# Shaping a minibinder against a carboxypeptidase regulatory-like domain

An arginine, long and positively charged, sits in one of the target's loops, close to a group of strands bearing leucine, phenylalanine, methionine and valine. The target is a carboxypeptidase regulatory-like domain-containing protein from Planctomycetota, and the sequence may represent a single domain of it.

Target sequence: MRTLESLKMTKWNLIFGLSLGLLGCAPAQPTGDVIDTVPASGILTHKGAPIEFYQVLFFPKDSRPAMGVTDAEGRFTLGTNELGDGAVAGSHKVAVTWVGPPSTNPNEGMTEFTSPPPPKVKLDPKYSDPETSGLVLEVPESGSAELKVELP

The starting binder was a helical miniprotein of 65 residues: QKNYSKKFKRLFKEAQKINKGANLKYMMIYMKIAFEFAKKDPDDDFDEEEFKKFFLEKYKEYLNQ

Modelled complex:
């Protein structure tokens, strides 16, 4: 069978090359990368109070980030490949950014884009960048529903 | 590669400008698109117009899935 010879990818194509490639039935369509994740959820607080409509990004060392958005109780569930499927295990740098409530515009995300209303509370801008936030959390290999992102 | 994380962050912010204010559903699509683009060339430089074209094509593709 002809392999995909068109693109020689990066060398950090770590290991998985051919370990089990010929299991039988090939999938009909290749899709984007699927990252191995564990359940990952928790709560975001600022000065002890939950804050709603903030995006939380968890940046692992060698993979794309996981993200979630907080609800009225400050709870978030992380997703990496799809909503709610978790995050890679390991250490993460965390960033927090205001995204505001969902738009009511039915064309939002297609041809029209609307800025959210401003947040009621301004966070220190350092929290919006994983390199300046100072927020580091571990996602255990067994997963966690009690990740605590606390902004003092 | 150390520049990979930095490039992805820049690309993700650029994607958010194209589709600002989008809810969490669209944010997952933006992350996938930025990641795919960043894999093409790990160097930190990228053409913003090239990314915008790539983003719009992939975004439509993901929405129609």
């Amino acid at each position: 069978m002809r392999t995909l010879e068109s693109l020689k990818m990066t060398k950090w194509n770590l290991i998985f090359g051919l370990s089990l490639g010929l299991l039988g039935c090939a999938p009909a369509q290749p899709t984007g990368d699927v990252i191995d994740t564990v359940p990952a959820s928790g709560i975001l607080t600022h000065k002890g109070a939950p804050i709603e409509f903030y995006q939380v990004l968890f940046f692992p060392k060698d993979s794309r980030p996981a993200m979630g958005v907080t609800d009225a109780e400050g709870r978030f569930t992380l997703g990496t490949n799809e909503l709610g499927d978790g995050a890679v295990a390991g250490s993460h740098k965390v960033a927090v950014t205001w995204v505001g409530p969902p738009s009511t515009n039915p064309n939002e995300g297609m041809t029209e884009f609307t800025s959210p209303p401003p947040p009621k509370v301004k966070l220190d801008p350092k929290y919006s960048d994983p390199e300046t936030s100072g927020l580091v959390l571990e996602v255990p290999e067994s997963g966690s529903a009690e990740l605590k992102v606390e902004l003092p | 590669q150390k520049n990979y994380s930095k490039k992805f962050k820049r690309l993700f912010k650029e994607a958010q400008k194209i589709n600002k204010g989008a809810n969490l559903k669209y944010m997952m699509i933006y992350m996938k698109i930025a990641f795919e683009f960043a894999k093409k060339d790990p160097d930190d430089d990228f053409d913003e117009e090239e990314f915008k074209k790539f983003f719009l094509e992939k975004y439509k593709e993901y929405l129609n899935q």

Every structure and binding outcome here was computed, with no experimental measurement behind it. Each step made replacements in the current lead, meaning the best binder up to that point, and was judged against it. The starting design, which could not be placed reliably on the target, served as the first lead.

## 1. Binder positions 12 and 35

Phe12Met + Phe35Leu was predicted to be unfavorable for binding. The replacements exchanged aromatic rings in helices 1 and 2 for more flexible nonpolar side chains. Neither design had a dependable binding mode, so contacts could not explain the decline. The starting design remained the lead.

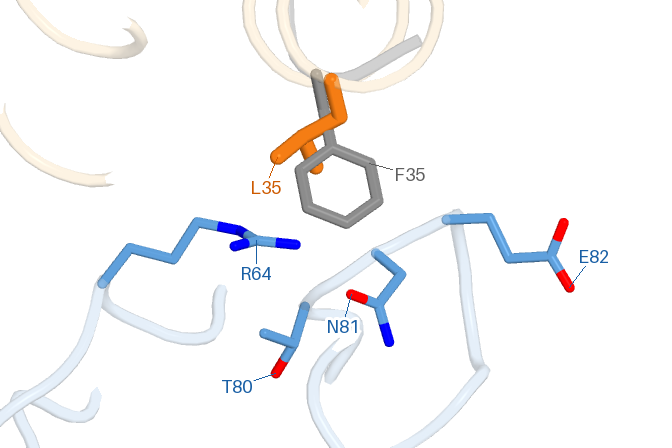
Phe35Leu near target Arg64, Thr80, Asn81 and Glu82, with the old binder overlaid on the new pose; close-ups show old side chains in gray, new ones in orange and target residues in blue. These views use one predicted model apiece and draw its polar contacts as dashes; the text goes by what most predictions agree on, which may be fewer bonds.

## 2. Binder positions 12, 35 and 59

Computationally, the binder carrying Phe12Leu + Phe35Tyr + Tyr59Phe bound comparably to the current lead. It gave up a ring in helix 1, gained a hydroxyl in helix 2 and lost one in helix 3. Its placement stayed uncertain, and the changes were not kept.

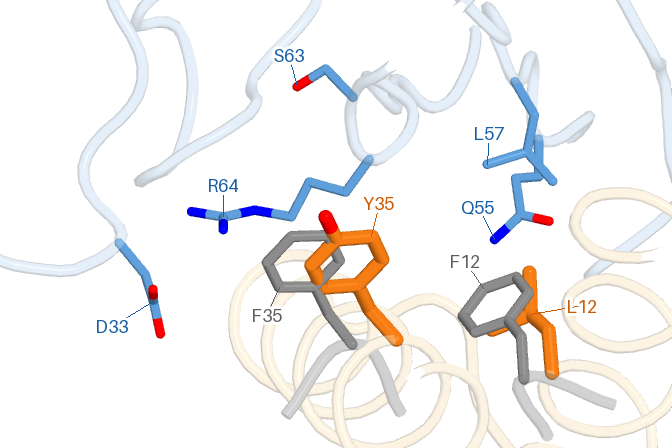
Phe35Tyr and Phe12Leu with target Gln55, Leu57, Ser63 and Arg64.

## 3. Binder positions 16, 31 and 35

Variant Gln16Arg + Met31Glu + Phe35Leu was classed as lowering predicted affinity. It added a positive charge to helix 1, while helix 2 took a negative charge and lost a ring. There was still no trustworthy interface to interpret, and the lead stood.

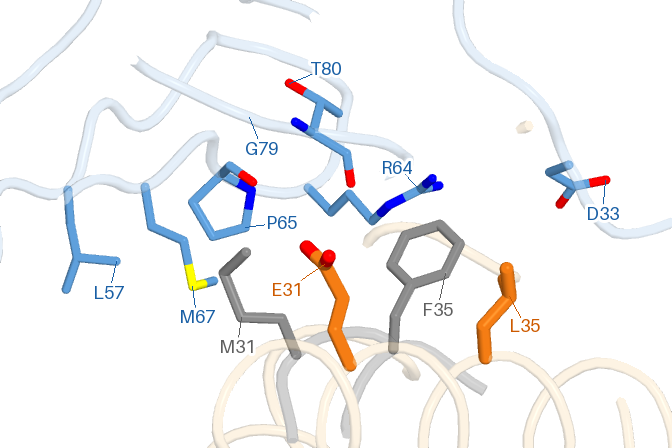
Met31Glu and Phe35Leu with target Arg64, Pro65, Met67 and Thr80.

## 4. Binder positions 23, 26 and 32

Asn23Ser + Tyr26Ser + Lys32Leu was strongly favorable in the predictions and became the current lead. For the first time, the binder had a well-defined position on the target. Ser23, in the loop before helix 2, hydrogen-bonded to target Glu108 through both backbone and side chain. Ser26 in helix 2 bonded to the same glutamate, and Leu32 rested against target Arg64.

Small hydroxyl side chains suit a carboxylate partner, and leucine can lie along an arginine without the repulsion a lysine would bring. Either effect may have helped, but the replacements were not tested separately.

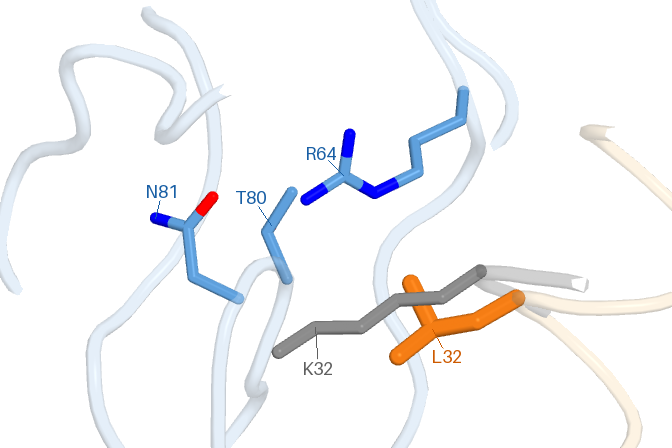
Lys32Leu with target Arg64, Thr80 and Asn81.

## 5. Binder positions 19, 20 and 63

In the model, the binder carrying Asn19Ile + Lys20Gly + Leu63Tyr bound less favorably than the current lead and was set aside. Asn19, in helix 1, had touched target Gly109 and hydrogen-bonded to its backbone. Isoleucine, whose side chain cannot make that bond, met target Phe113 instead. Loop residue Lys20 had lain against Phe113, whereas glycine only grazed target Val99, Thr114 and Pro116. Position 63 made no lasting contact in either form.

The binder also shifted, losing the backbone bond from its Ala22 to target Ser103 and the contact of its Leu24 with target Pro102. Together these losses plausibly explained the decline.

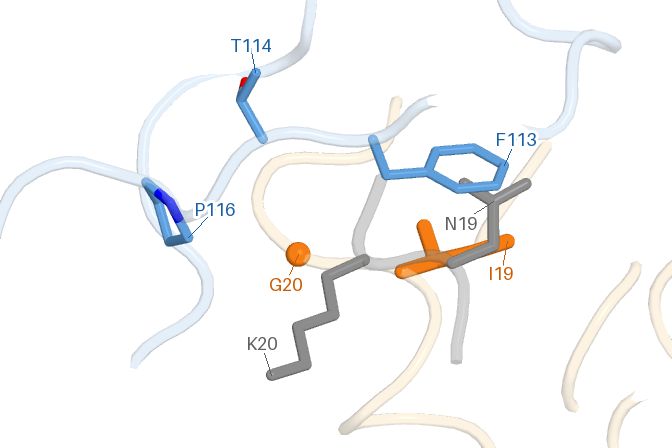
Asn19Ile and Lys20Gly with target Phe113, Thr114 and Pro116, the old binder overlaid on the new pose.

## 6. Binder positions 1, 19 and 59

Variant Gln1Leu + Asn19His + Tyr59Trp sharply lowered predicted affinity and was dropped, its placement no longer reliable. Gln1 had made no stable contact, but Asn19 had bonded to target Gly109, and Tyr59 in helix 3 had leaned on target Gly109 and Met110. Larger rings at both positions may have crowded that loop.

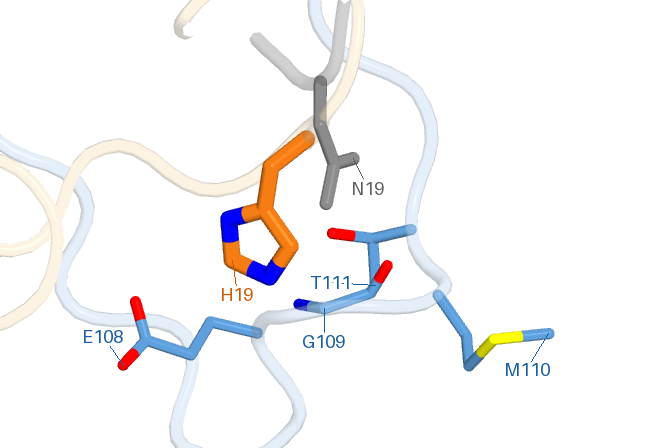
Asn19His with target Glu108, Gly109, Met110 and Thr111.

## 7. Binder positions 20 and 61

Lys20Glu + Glu61Gln was computed to be highly unfavorable, left no clear binding mode and was discarded. Glu61 in helix 3 had not engaged the target steadily, while Lys20 had contacted target Phe113. Reversing the charge beside a target loop containing Glu108 and Glu112 may have introduced repulsion.

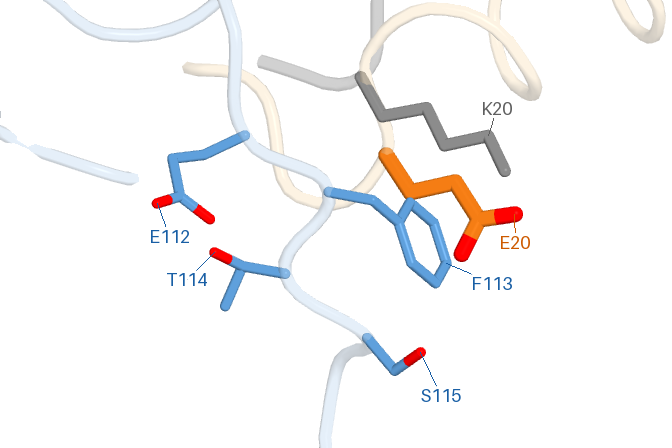
Lys20Glu with target Glu112, Phe113 and Thr114, the variant overlaid on the earlier design's pose.

## 8. Binder positions 1 and 20

Computationally, the binder carrying Gln1Pro + Lys20Gly bound less well than the current lead, which was retained. Neither residue at the N-terminus held onto the target. Glycine gave up the lysine's packing against target Phe113 and merely brushed Thr111, Glu112 and Phe113. That loss may have outweighed a new contact between binder Ser5 and target Pro130.

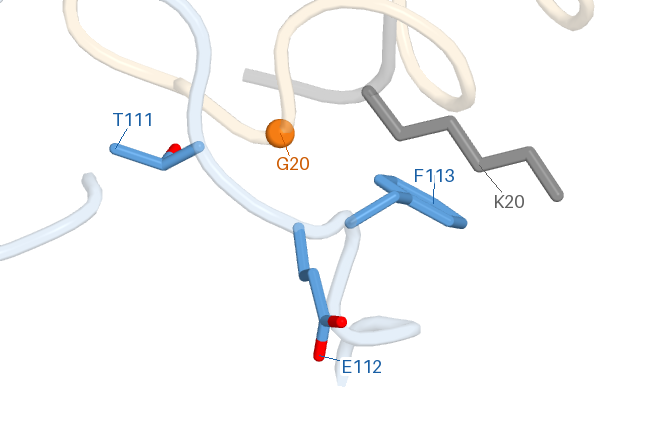
Lys20Gly with target Thr111, Glu112 and Phe113.

## 9. Binder positions 19 and 23

Variant Asn19Ala + Ser23Arg was rated as greatly reducing predicted affinity and was not kept. It removed the side chains that had hydrogen-bonded to target Gly109 and Glu108, and the binder could no longer be positioned with confidence. Arginine can pair with glutamate, but may have been too long for the space serine occupied.

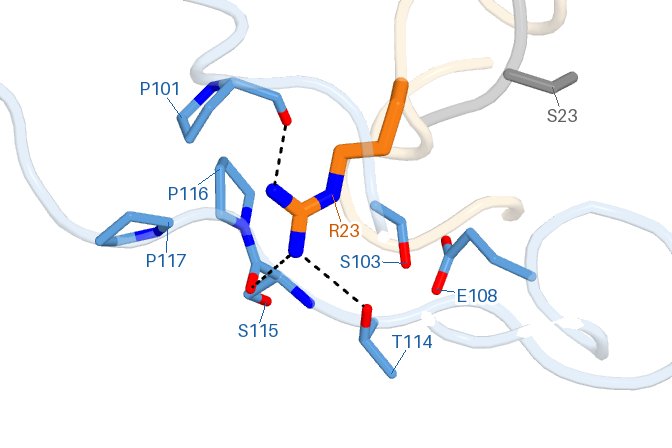
Ser23Arg with target Pro101, Ser103, Glu108 and Pro116.

## 10. Binder positions 27 and 35

Met27Val + Phe35Met was strongly unfavorable for modelled binding, so the lead was unchanged. In helix 2, Met27 had reached target Val99, and Phe35 had covered target Ser63 and Arg64. The variant had no dependable placement. The shorter valine may have fallen short of Val99, although the lost ring could also have mattered.

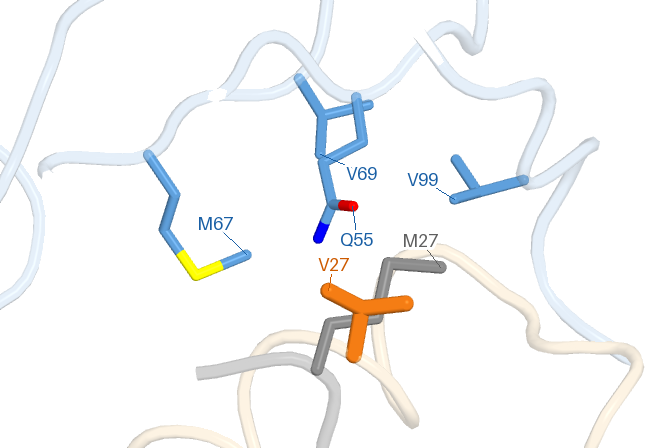
Met27Val with target Gln55, Met67, Val69 and Val99.

## 11. Binder positions 5 and 31

By prediction, the binder carrying Ser5Arg + Met31Ser bound far less favorably than the current lead and was abandoned. Ser5 in helix 1 had skimmed target Phe59, Pro130 and Glu131, while Met31 in helix 2 had nestled against target Pro65 and Met67. The binding mode became uncertain, perhaps because arginine crowded the first site or because small, polar serine left the second poorly covered.

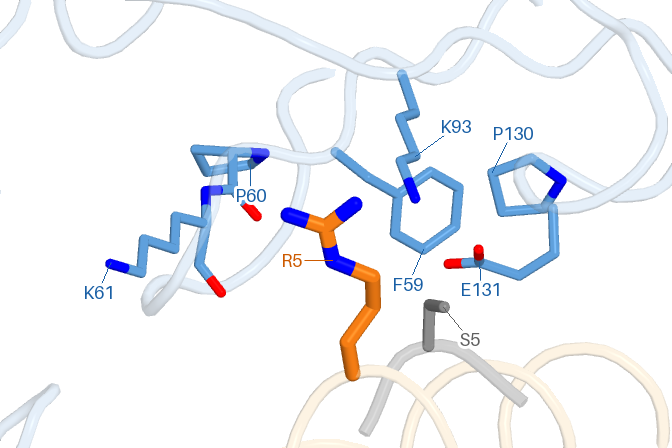
Ser5Arg with target Phe59, Lys61, Pro130 and Glu131.

## 12. Binder positions 32 and 62

Variant Leu32Val + Tyr62Phe was marked as severely lowering computed affinity, lost its defined placement and went no further. Tyr62 in helix 3 had made no persistent target contact, whereas Leu32 had lain along target Arg64. Valine is shorter and less suited to a helix, making it the likelier cause, though the lost hydroxyl could have affected the binder's own fold.

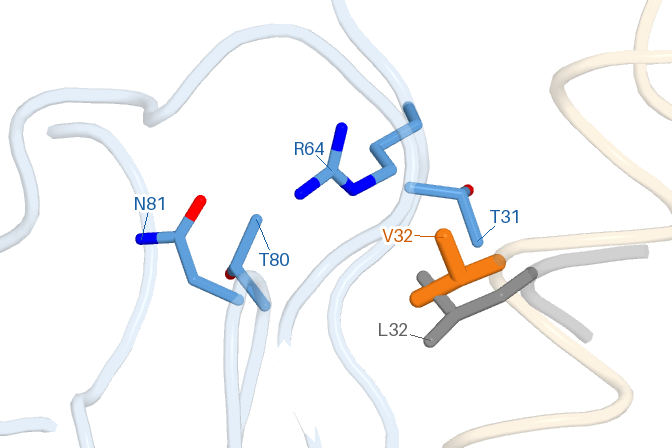
Leu32Val with target Arg64, Thr80 and Asn81.

## 13. Binder positions 5, 32 and 35

Ser5Thr + Leu32Ile + Phe35Leu was predicted to be very unfavorable and was not carried forward. It enlarged the serine near target Phe59 and reshaped both residues that had lain against target Arg64, leaving no reliable complex. Isoleucine, like valine, branches next to the backbone, so this step and the last hinted that leucine's shape mattered at position 32.

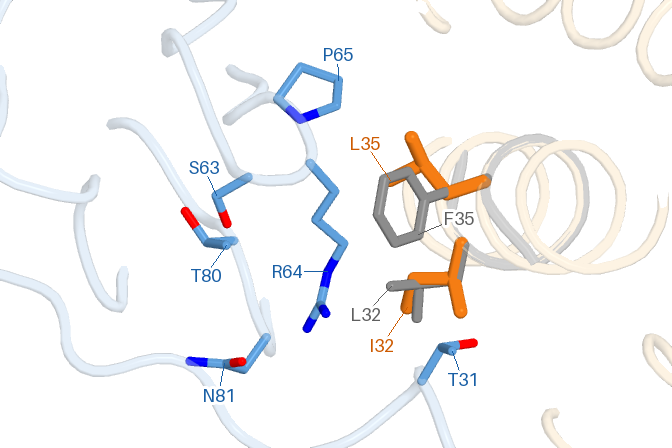
Phe35Leu and Leu32Ile with target Ser63, Arg64 and Pro65, the variant overlaid on the earlier design's pose.

## 14. Binder positions 20, 35 and 45

Computationally, the binder carrying Lys20Gly + Phe35Asp + Asp45Glu bound more favorably than the current lead and replaced it. Where Phe35 had simply covered target Ser63 and Arg64, Asp35 both touched Arg64 and formed a salt bridge with it. Binder Tyr4 also came against that arginine. Binder Lys39 gained a salt bridge to target Asp33, though it sat near the like charge of Arg64.

Gly20 traded the contact with target Phe113 for a faint one with Glu112, and loop position 45 stayed out of steady contact. Since Lys20Gly had appeared in two losing variants, charge pairing at position 35 was the most plausible source of the gain, although it was not isolated.

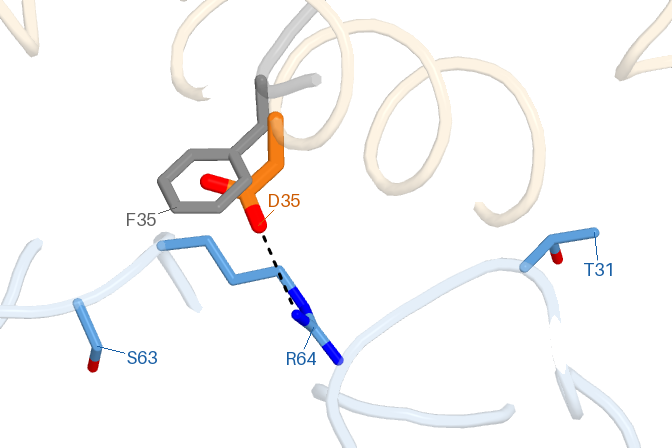
Phe35Asp with target Thr31, Ser63 and Arg64.

## 15. Binder positions 9 and 25

Variant Lys9Met + Lys25Arg enhanced predicted affinity and became the current lead. Lys9 in helix 1 had hydrogen-bonded to the backbone of target Ser128. Methionine instead settled onto target Leu57, Phe59 and Pro130, a nonpolar patch suited to a flexible, uncharged side chain. Binder Ser5 gained a hydrogen bond to target Glu131 and binder Phe12 met target Leu57, while binder Ala22 lost its backbone bond to target Ser103.

Position 25 in helix 2 stayed peripheral, with lysine grazing target Leu83 and arginine grazing Ala28 as well. The improvement therefore probably came from helix 1.

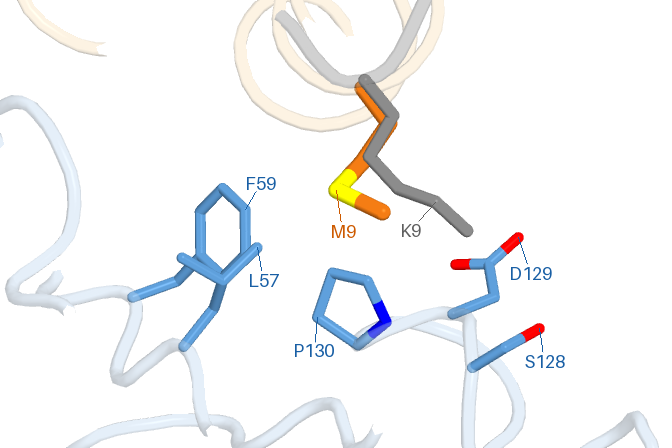
Lys9Met with target Leu57, Phe59, Ser128 and Pro130.

## 16. Binder positions 25 and 65

Arg25Ile + Gln65Ser was unfavorable in the calculations, and the lead stayed. Isoleucine made firmer contact with target Leu83 than arginine had. However, the terminal Gln65 had touched target Ala28 and Gln29 and bonded to the latter's backbone, and serine kept none of this. The added nonpolar contact apparently did not repay that loss or the cost of a branched residue in helix 2.

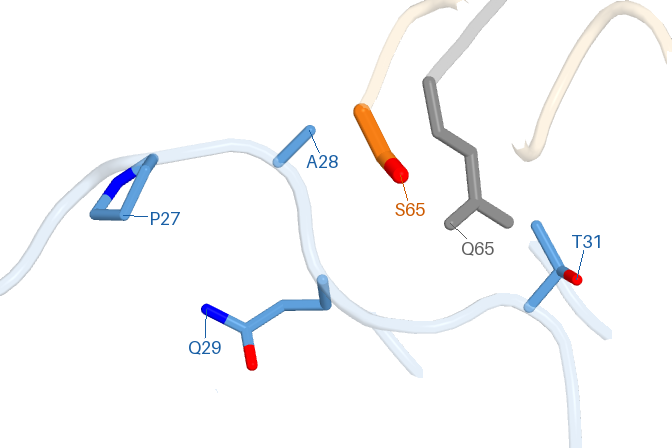
Gln65Ser with target Pro27, Ala28 and Gln29.

## 17. Binder positions 22 and 31

In the model, the binder carrying Ala22Arg + Met31Val bound more favorably than the current lead and took its place. Loop residue Ala22 had only skirted target Val99, Pro101 and Ser103. Arginine hydrogen-bonded to the backbones of target Val99, Pro101 and Thr114 and lay against Pro116, while its own backbone bonded to target Glu108. Its long reach and hydrogen-bond donors suit a loop offering backbone carbonyls, and probably helped.

Met31 had touched target Pro65, Met67 and Thr80, of which valine kept only Met67. Binder Met27 and Met28 gained contacts with target Met67 and Thr80, respectively, suggesting that helix 2 had repacked. Binder Gln65 lost its bond to target Gln29, so that bond appeared dispensable.

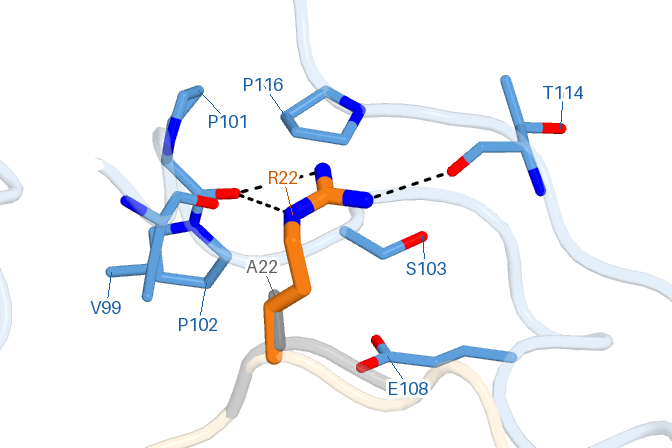
Ala22Arg with target Val99, Pro101, Glu108, Thr114 and Pro116.

## 18. Binder positions 12 and 16

Variant Phe12Tyr + Gln16Lys roughly preserved predicted affinity and did not displace the lead. In helix 1, tyrosine kept phenylalanine's contacts with target Gln55 and Leu57 and added a hydrogen bond to Gln55. Gln16 had only brushed Gln55, and lysine was similarly marginal against target Gln55, Thr97 and Val99.

Binder Glu36 bonded to target Thr31 and binder Gln65 regained its hold on target Ala28 and Gln29, but binder Met27 left target Met67. The extra hydrogen bonds brought no clear net benefit.

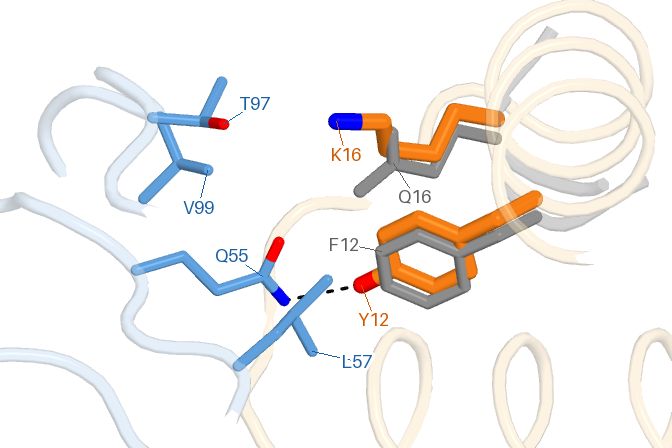
Phe12Tyr and Gln16Lys with target Gln55, Leu57, Thr97 and Val99.

## The final design and what the target wants

The best design came from step 17 and combined the replacements of steps 4, 14, 15 and 17. It had a confidently modelled interface and was predicted to bind far better than the start.

Final sequence: QKNYSKKFMRLFKEAQKINGGRSLRSMMIYVLIADEFAKKDPDDEFDEEEFKKFFLEKYKEYLNQ

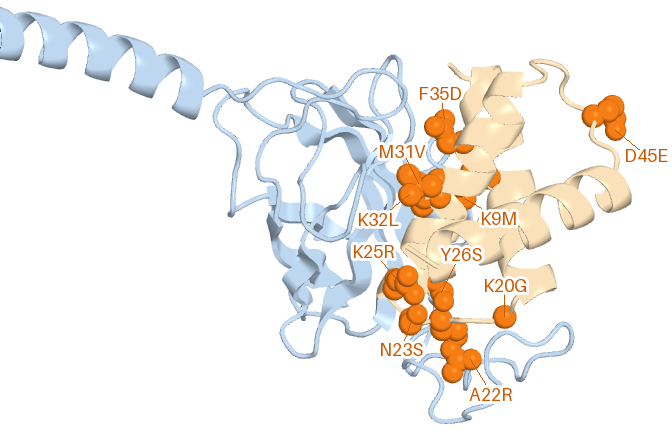
The whole final complex, with the target in pale blue, the binder in pale orange and side chains that differ from the start as orange spheres.

The predictions favored surrounding target Arg64 with an acidic residue at binder position 35, leucine at 32 and an aromatic ring at 4. Binder Lys39 still presented a like charge nearby, and no alternative was tried there.

Along the target's strands and neighboring loops, they favored nonpolar cover. Binder Phe8, Met9 and Phe12 together spanned target Gln55, Leu57, Phe59, Pro65 and Pro130, with tyrosine tolerated at 12 and a small Ser5 bonding to target Glu131. Binder Leu24, Met27, Met28 and Val31 covered target Met67, Val69, Thr80, Leu83 and Val99.

At the target loop running from Val99 to Pro116, they favored hydrogen-bond donors, chiefly binder Arg22, with binder Asn19 against target Gly109. Serines at 23 and 26 arrived with the first well-defined complex, although their bonds to target Glu108 were not among the final design's main contacts.

The predictions argued against valine or isoleucine at binder position 32, serine or glutamate at 31, valine at 27, anything larger than serine at 5, glutamate at 20, arginine at 23 and replacement of Asn19. Each of these came with other replacements, so they are cautions rather than individually established effects.